The target was the bacterial hydrogenase nickel incorporation protein HypA.

Target sequence: MHELSLLNDLFKKIETVVMDNNAERATHVTVQLGALAHISPNHLREHFDQAKPGTSAENADLEVHLTEQNHPQAQDIMLESIEVE

Starting nanobody, numbered sequentially along the chain: QVQLQESGGGLVQPGGSLRLSCAASGFTFDDYIMSWVRQAPGEGREWVSSISYSGRYKLYAKSVKGRFTIARDNVKNTLYLLMDSLKSDDTAVYYCAKGPSPPLESFTSWGQGTQVTVSS

Predicted complex (target, then binder):
């Protein structure tokens, strides 16, 4: 439940960045995953891959970096960088 | 609270066309992927189509690709489904849903549905 909301926010941000750069799609997406976000990096990759068809990230690879537990956004997924084409 | 209200259904002959609309309120419409889902009598719900936040990216079930067109108007907070070349297999109640295709579909936000009946 919570992870689906986090993915929705992520895909919305990716589409915004792609459009703001006048690009066609994302090719690589790097995120910081909060240590308290209740999803492992592997499960996040699985959900991302399942959800990306029909989005700006359809062909993108996902790279996941974990944050420290005491980080202000430890319960969130934060977009770190996007490569576009 | 999320509210989704479908309209535009009706009775049509095979080969005919219909345009469905879904008025959305109670949430920031362009923050979400939107979907159409349908349910034929005695069957489970079947995903039909989804559209990305801006409307730029669209995805269709194989059974409707080439015949249906999904669209959204983020100014009017309205989702559309243009259905062409309708067949009897398309007879169903059509629902507007907040969220992407399965398995990540939203579990809390469905409209009341609009009946589409395709018969000679």

All structures and binding outcomes here were computed, and none was measured.

## Variant 1: Tyr57Leu

Tyr57Leu in the binder's CDR2 was predicted to strongly disfavor binding relative to the starting design. Tyr57 had rested against target Glu15, Thr55 and Ser56 and hydrogen-bonded to the backbone of Glu24. With leucine, no reliable pose emerged, and the replacement was dropped. The shorter side chain, lacking both ring and hydroxyl, probably could not span this site.

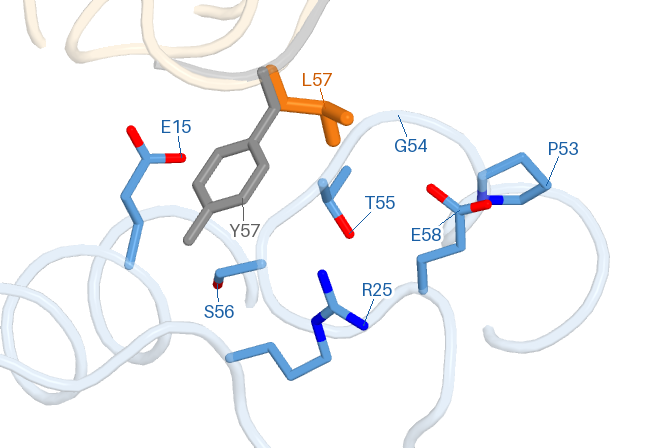
Tyr57Leu laid onto the earlier design's pose near target Glu15, Arg25, Thr55 and Ser56, with the old side chain gray, the new one orange and target residues blue. In every panel, a dashed line is a polar contact in that particular model; a bond that most other predictions lack is treated as absent in the text.

## Variant 2: Arg56Tyr

Following Arg56Tyr in CDR2, the binder was expected to bind far less tightly. Arg56 had formed a hydrogen bond to the backbone of target Ala23 and a salt bridge with Glu24. The variant could not be placed with confidence, perhaps because tyrosine lacks arginine's charge and flexible reach. The starting design remained the best so far.

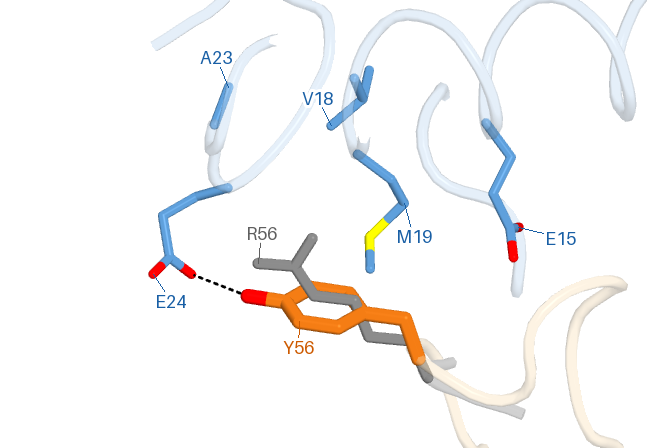
Arg56Tyr beside target Val18, Met19, Ala23 and Glu24.

## Variant 3: Ser101Gly and Ser106Phe

With Ser101Gly and Ser106Phe assessed together in CDR3, the binder was predicted to outperform the starting design. Neither serine had held a steady contact. Phe106 lay against target Leu4, Gln50 and Ala51, while Gly101 grazed Gln50 and Pro53. Covering helical surface with a nonpolar ring plausibly helped, as might a more flexible loop, but the two effects were not separated. Both replacements were carried forward.

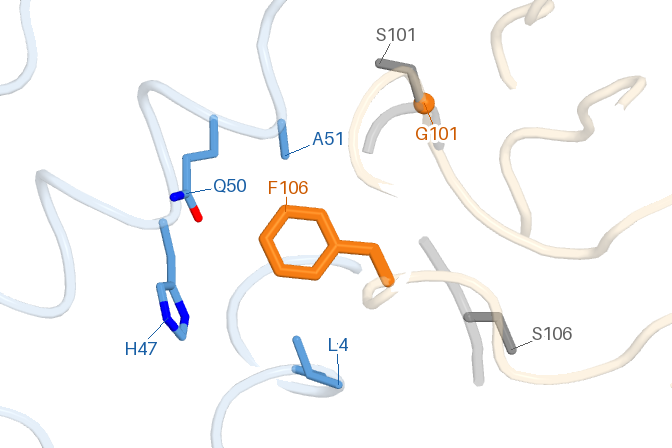
Ser101Gly and Ser106Phe, with the old binder laid onto the new pose, near target Leu4, His47, Gln50 and Ala51.

## Variant 4: Tyr53Phe

For predicted binding, Tyr53Phe in CDR2 was highly beneficial. Tyr53 had hydrogen-bonded to the side chain and backbone of target Asn8 while leaning on Phe11, Lys12 and Glu15. Phenylalanine gave up those bonds but sat against all the same residues. This stretch of helix apparently suited a plain ring, perhaps because the hydroxyl's bonds did not repay the cost of removing it from water. The replacement was kept.

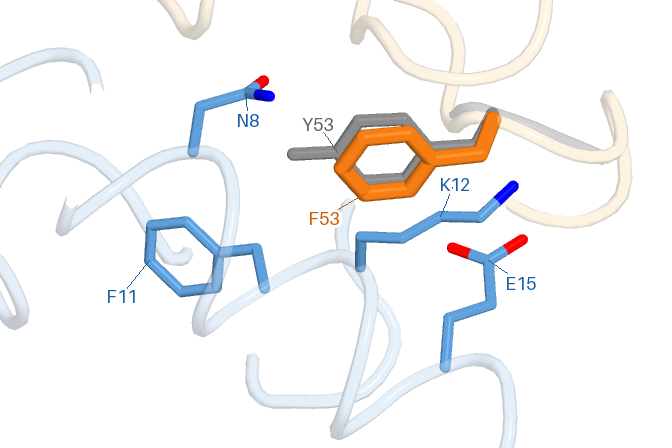
Tyr53Phe among target Asn8, Phe11, Lys12 and Glu15.

## Variant 5: Gly101Ala and Phe106Leu

Gly101Ala and Phe106Leu in CDR3 strongly disfavored modelled binding compared with the best design so far. Phe106 had by then covered target Leu4, His47, Gln50 and Ala51, whereas leucine reached only Leu4. Ala101 lost glycine's faint contacts with target Gln50, Ala51 and Pro53. Removing the broad ring was a plausible cause, although this pair alone could not establish it. Neither replacement was retained.

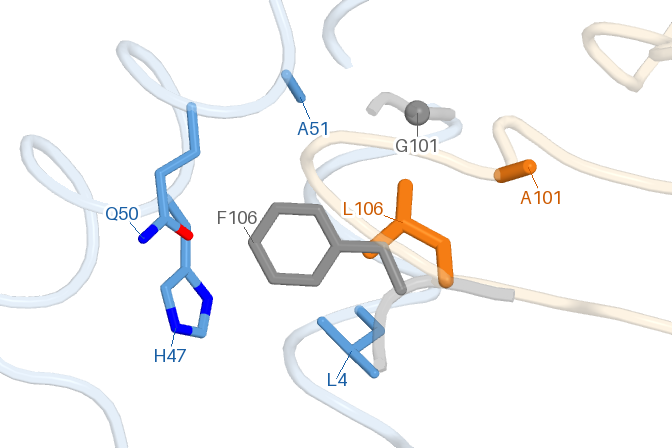
Gly101Ala and Phe106Leu near target Leu4, His47, Gln50 and Ala51.

## Variant 6: Pro100Leu

After Pro100Leu in CDR3, the binder was predicted to bind more tightly. Proline had met only target Ala51. Leucine kept that contact and extended to Leu7, Asn8 and Phe11, suggesting that its branched side chain filled a largely nonpolar space between the two helices. It joined Phe53, Gly101 and Phe106 in the best design so far.

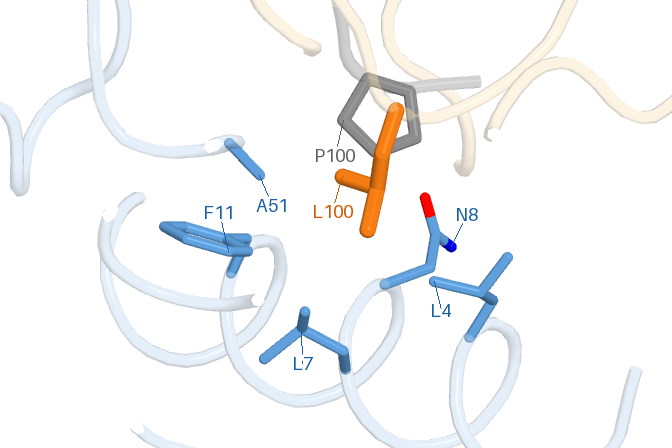
Pro100Leu among target Leu7, Asn8, Phe11 and Ala51.

## Variant 7: Gly101Leu

The binder carrying Gly101Leu in CDR3 was computed to fall far short of the best design so far. Glycine had brushed target Gln50 and Ala51, and leucine merely brushed Ala51 and Pro53. Meanwhile, binder Leu100 lost target Phe11 and Ala51, and binder Phe106 lost Gln50. The added bulk seemed to displace its neighbors while gaining little itself, and Gly101 stayed.

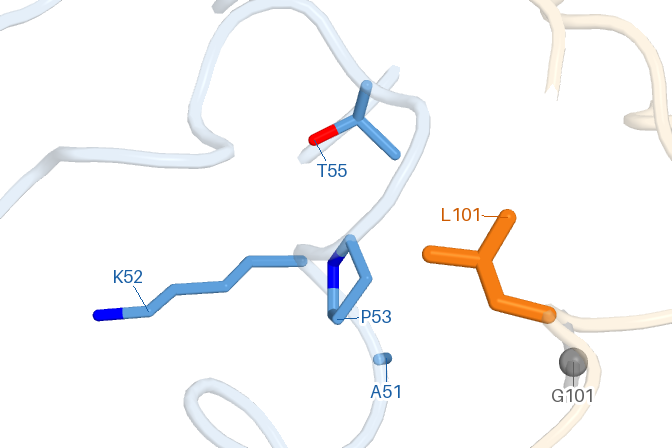
Gly101Leu beside target Ala51, Lys52, Pro53 and Thr55.

## Variant 8: Ser52Lys and Ser54Gln

For modelled binding, Ser52Lys with Ser54Gln in CDR2 was very harmful. Both serines had hydrogen-bonded to target Glu15, with Ser54 also bonding through its backbone and touching Met19. The variant yielded no dependable pose and was discarded. Although lysine can pair with glutamate, longer side chains probably did not fit this close network. Neither replacement could be blamed individually.

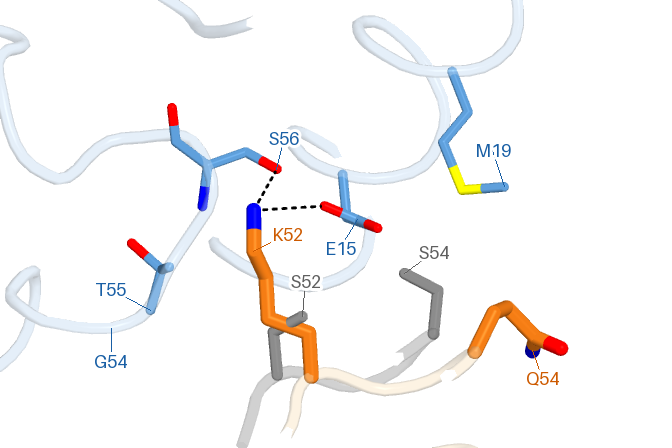
Ser52Lys and Ser54Gln near target Glu15, Met19 and Thr55.

## Variant 9: Asp31Glu

Asp31Glu in CDR1 had a neutral influence on predicted binding. The backbone hydrogen bond to target Asn8 persisted, while the salt bridge that Asp31 made with Lys12 in the best design so far disappeared. That charge pair therefore seemed to contribute little, as is common for salt bridges exposed to water. Asp31 was retained.

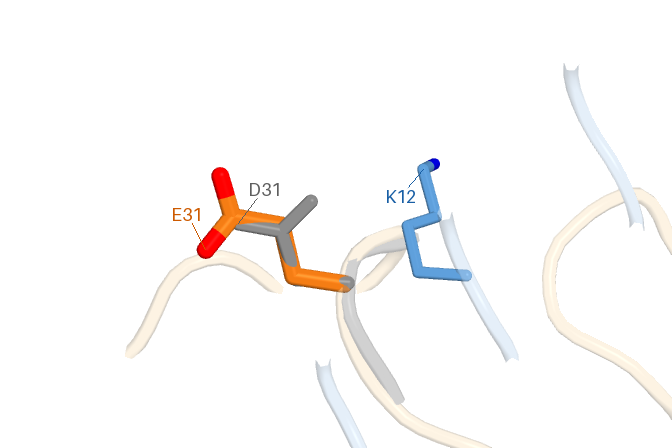
Asp31Glu beside target Lys12.

## Variant 10: Asp30Trp and Lys58Tyr

Following Asp30Trp in CDR1 and Lys58Tyr in CDR2, the binder was expected to bind about as tightly as the best design so far. Asp30's backbone hydrogen bond to target Lys12 gave way to a glancing contact. Binder position 58 skimmed target Gly54 with either side chain. Both positions appeared peripheral, offering the new rings little to cover, and neither replacement was adopted.

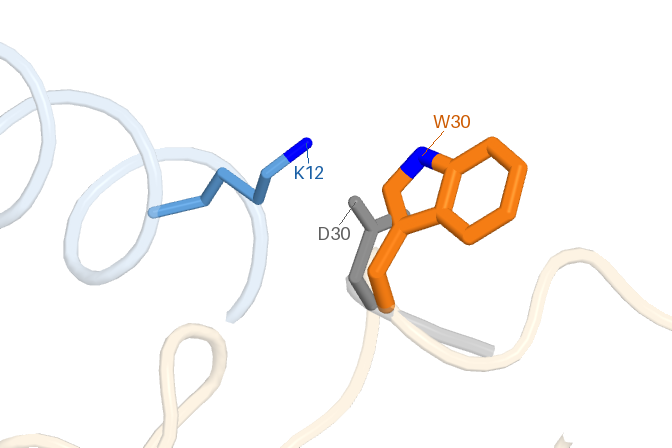
Asp30Trp beside target Lys12.

## Variant 11: Phe53Trp and Pro103Tyr

Assessed together, Phe53Trp in CDR2 and Pro103Tyr in CDR3 greatly underperformed the best design so far in the predictions. Trp53 stayed against target Phe11, Lys12 and Glu15 but lost Asn8, and binder Asp30 lost its backbone hydrogen bond to Lys12. Tyr103 met target Gln50, as proline had. The larger rings may have shifted the binder, though their separate effects were unresolved here. Both were dropped.

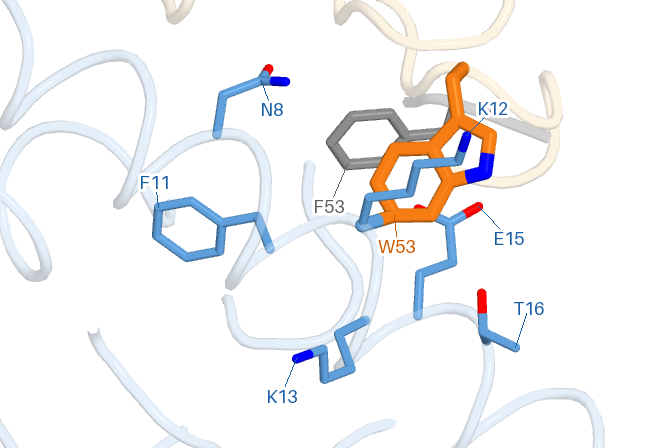
Phe53Trp near target Asn8, Phe11, Lys12 and Glu15.

## Variant 12: Gly101Ala

For computed binding, Gly101Ala alone was inconsequential. Alanine made the same light contacts as glycine with target Gln50 and Ala51, so this CDR3 position apparently had room for a methyl group. That pointed to Phe106Leu as the likelier cause of the loss in variant 5, although that variant had lacked Leu100. Gly101 remained.

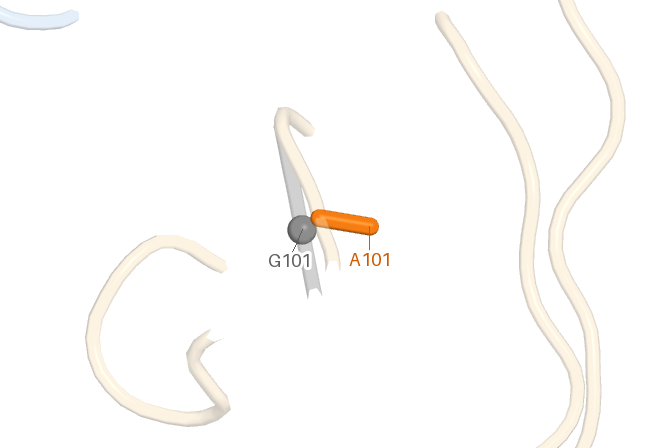
Gly101Ala, with no target residue close enough to be drawn.

## Variant 13: Leu100Ala and Pro103Thr

Leu100Ala and Pro103Thr within CDR3 were predicted to disfavor binding sharply. Where Leu100 had engaged target Leu7, Asn8, Phe11 and Ala51, alanine scarcely reached Ala51. Thr103 lost proline's contact with target Gln50. An emptied space between the helices and a less rigid loop could each have contributed. Neither replacement was carried forward.

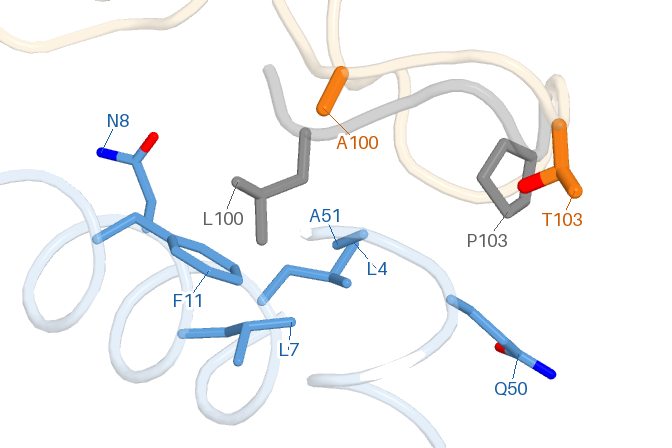
Leu100Ala and Pro103Thr near target Leu7, Asn8, Phe11, Gln50 and Ala51.

## Variant 14: Leu100Tyr

With Leu100Tyr in CDR3, the binder was modelled as binding much less tightly. Tyrosine kept target Leu7 and Ala51 but lost Asn8 and Phe11, and binder Pro103 came away from Gln50. A long, rigid ring with a polar tip probably fitted poorly between the helices and moved the loop. Leu100 was kept.

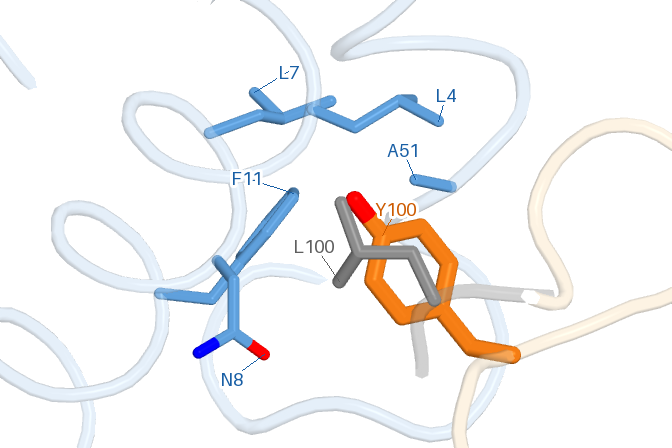
Leu100Tyr among target Leu7, Asn8, Phe11 and Ala51.

## Variant 15: Ile33Asn

The binder with Ile33Asn in CDR1 was predicted to underperform the best design so far. Both side chains made only marginal contact with target Asn8 and Thr55, so the contacts did not explain the result. Isoleucine may have supported the neighboring binder loops in a way that polar asparagine could not. Ile33 stayed.

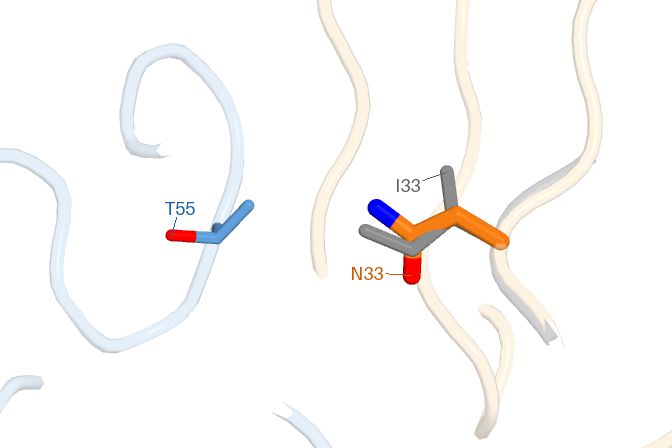
Ile33Asn beside target Thr55.

## Variant 16: Phe53Trp

For predicted binding, Phe53Trp alone in CDR2 was harmful. Tryptophan kept target Phe11, Lys12 and Glu15, added Thr55, and hydrogen-bonded to Asn8 where phenylalanine had simply rested against it. Like tyrosine, it offered a polar bond yet fared worse, suggesting that the fit of a compact nonpolar ring mattered more. The larger loss in variant 11 implied that Pro103Tyr had added a cost there. Phe53 was retained.

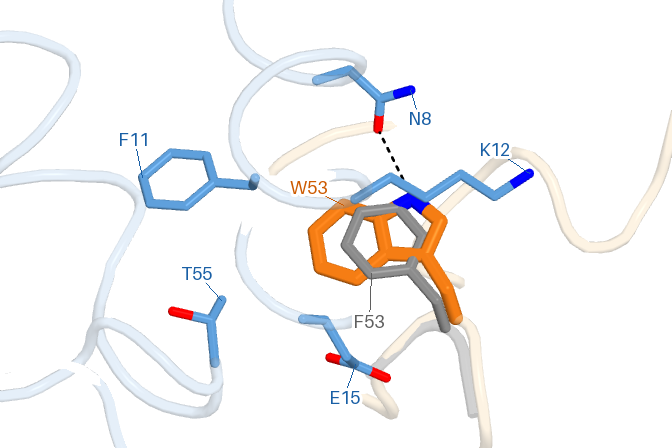
Phe53Trp among target Asn8, Phe11, Lys12, Glu15 and Thr55.

## Variant 17: Leu100Phe

Leu100Phe in CDR3 disfavored computed binding. Phenylalanine preserved leucine's contacts with target Asn8, Phe11 and Ala51 but lost Leu7. The penalty was smaller than with tyrosine, consistent with a site that preferred a nonpolar side chain and accommodated a branched one better than a flat ring. Leu100 remained.

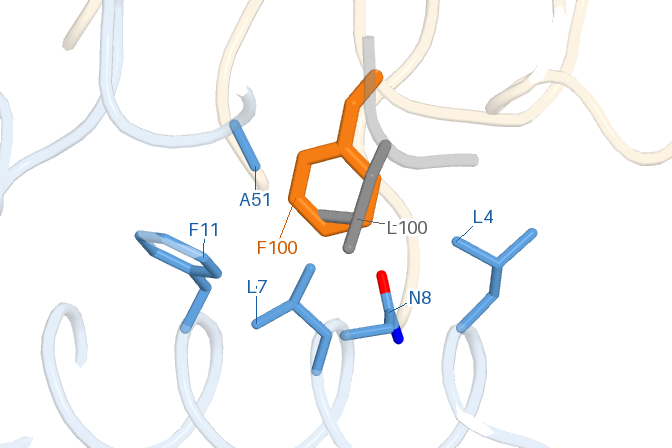
Leu100Phe among target Leu7, Asn8, Phe11 and Ala51.

## Variant 18: Asp31Ser

Following Asp31Ser in CDR1, predicted binding was about as tight as for the best design so far. Serine kept the backbone hydrogen bond to target Asn8 and gave up the salt bridge with Lys12. Together with Asp31Glu, this suggested that neither the bridge nor the negative charge was needed. The replacement was not adopted.

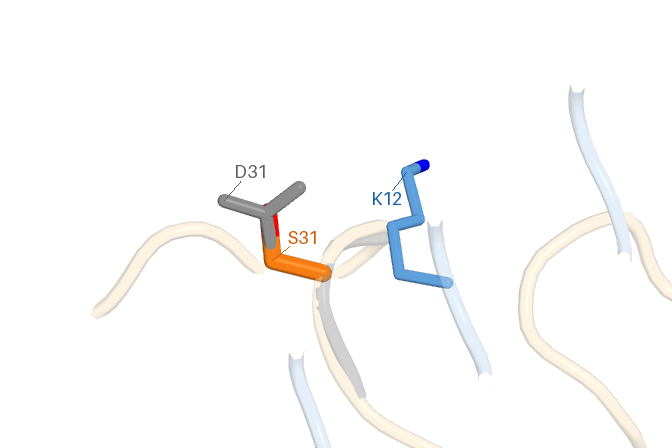
Asp31Ser beside target Lys12.

## The best design overall

The best design carried Tyr53Phe, Pro100Leu, Ser101Gly and Ser106Phe. It was predicted to bind far better than the start, and its interface was modelled with confidence.

Final sequence: QVQLQESGGGLVQPGGSLRLSCAASGFTFDDYIMSWVRQAPGEGREWVSSISFSGRYKLYAKSVKGRFTIARDNVKNTLYLLMDSLKSDDTAVYYCAKGLGPPLEFFTSWGQGTQVTVSS

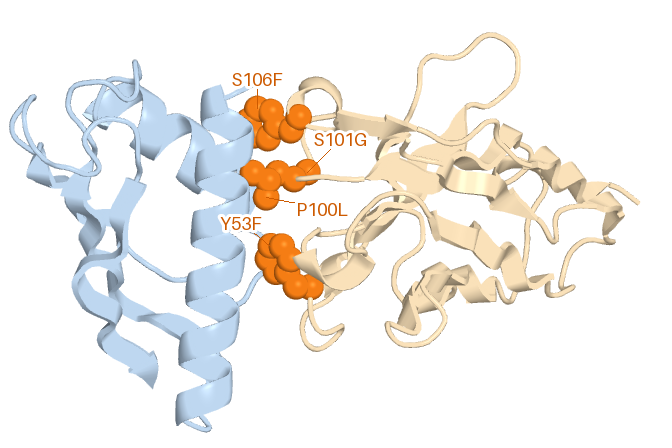
The whole final complex, with the target pale blue, the binder pale orange and the side chains that differ from the start as orange spheres.

## What HypA wants from a binder

Along the target helix bearing Asn8, Phe11, Lys12 and Glu15, the predictions favored phenylalanine at binder position 53 over tyrosine or tryptophan. They also favored keeping the small Ser52 and Ser54, tested only as a pair, bonded to target Glu15. Binder Arg56 and Tyr57 supplied long, hydrogen-bonding side chains that reached the target backbone at Ala23 and Glu24.

In CDR3, the predictions favored nonpolar side chains bridging the two target helices: a branched leucine at 100 against Leu7, Asn8, Phe11 and Ala51, and probably a phenylalanine at 106 over Leu4, His47, Gln50 and Ala51. Binder position 101 did best when small, as glycine or alanine, and Pro103 appeared worth keeping, though it was never replaced alone.

Binder positions 30, 31 and 58 tolerated the replacements tried without gaining from them. The changes to avoid, by these predictions, were bulk at 101, aromatic rings and probably alanine at 100, lengthening the serine pair, removing the bonding groups of Arg56 or Tyr57, and polar asparagine in place of Ile33.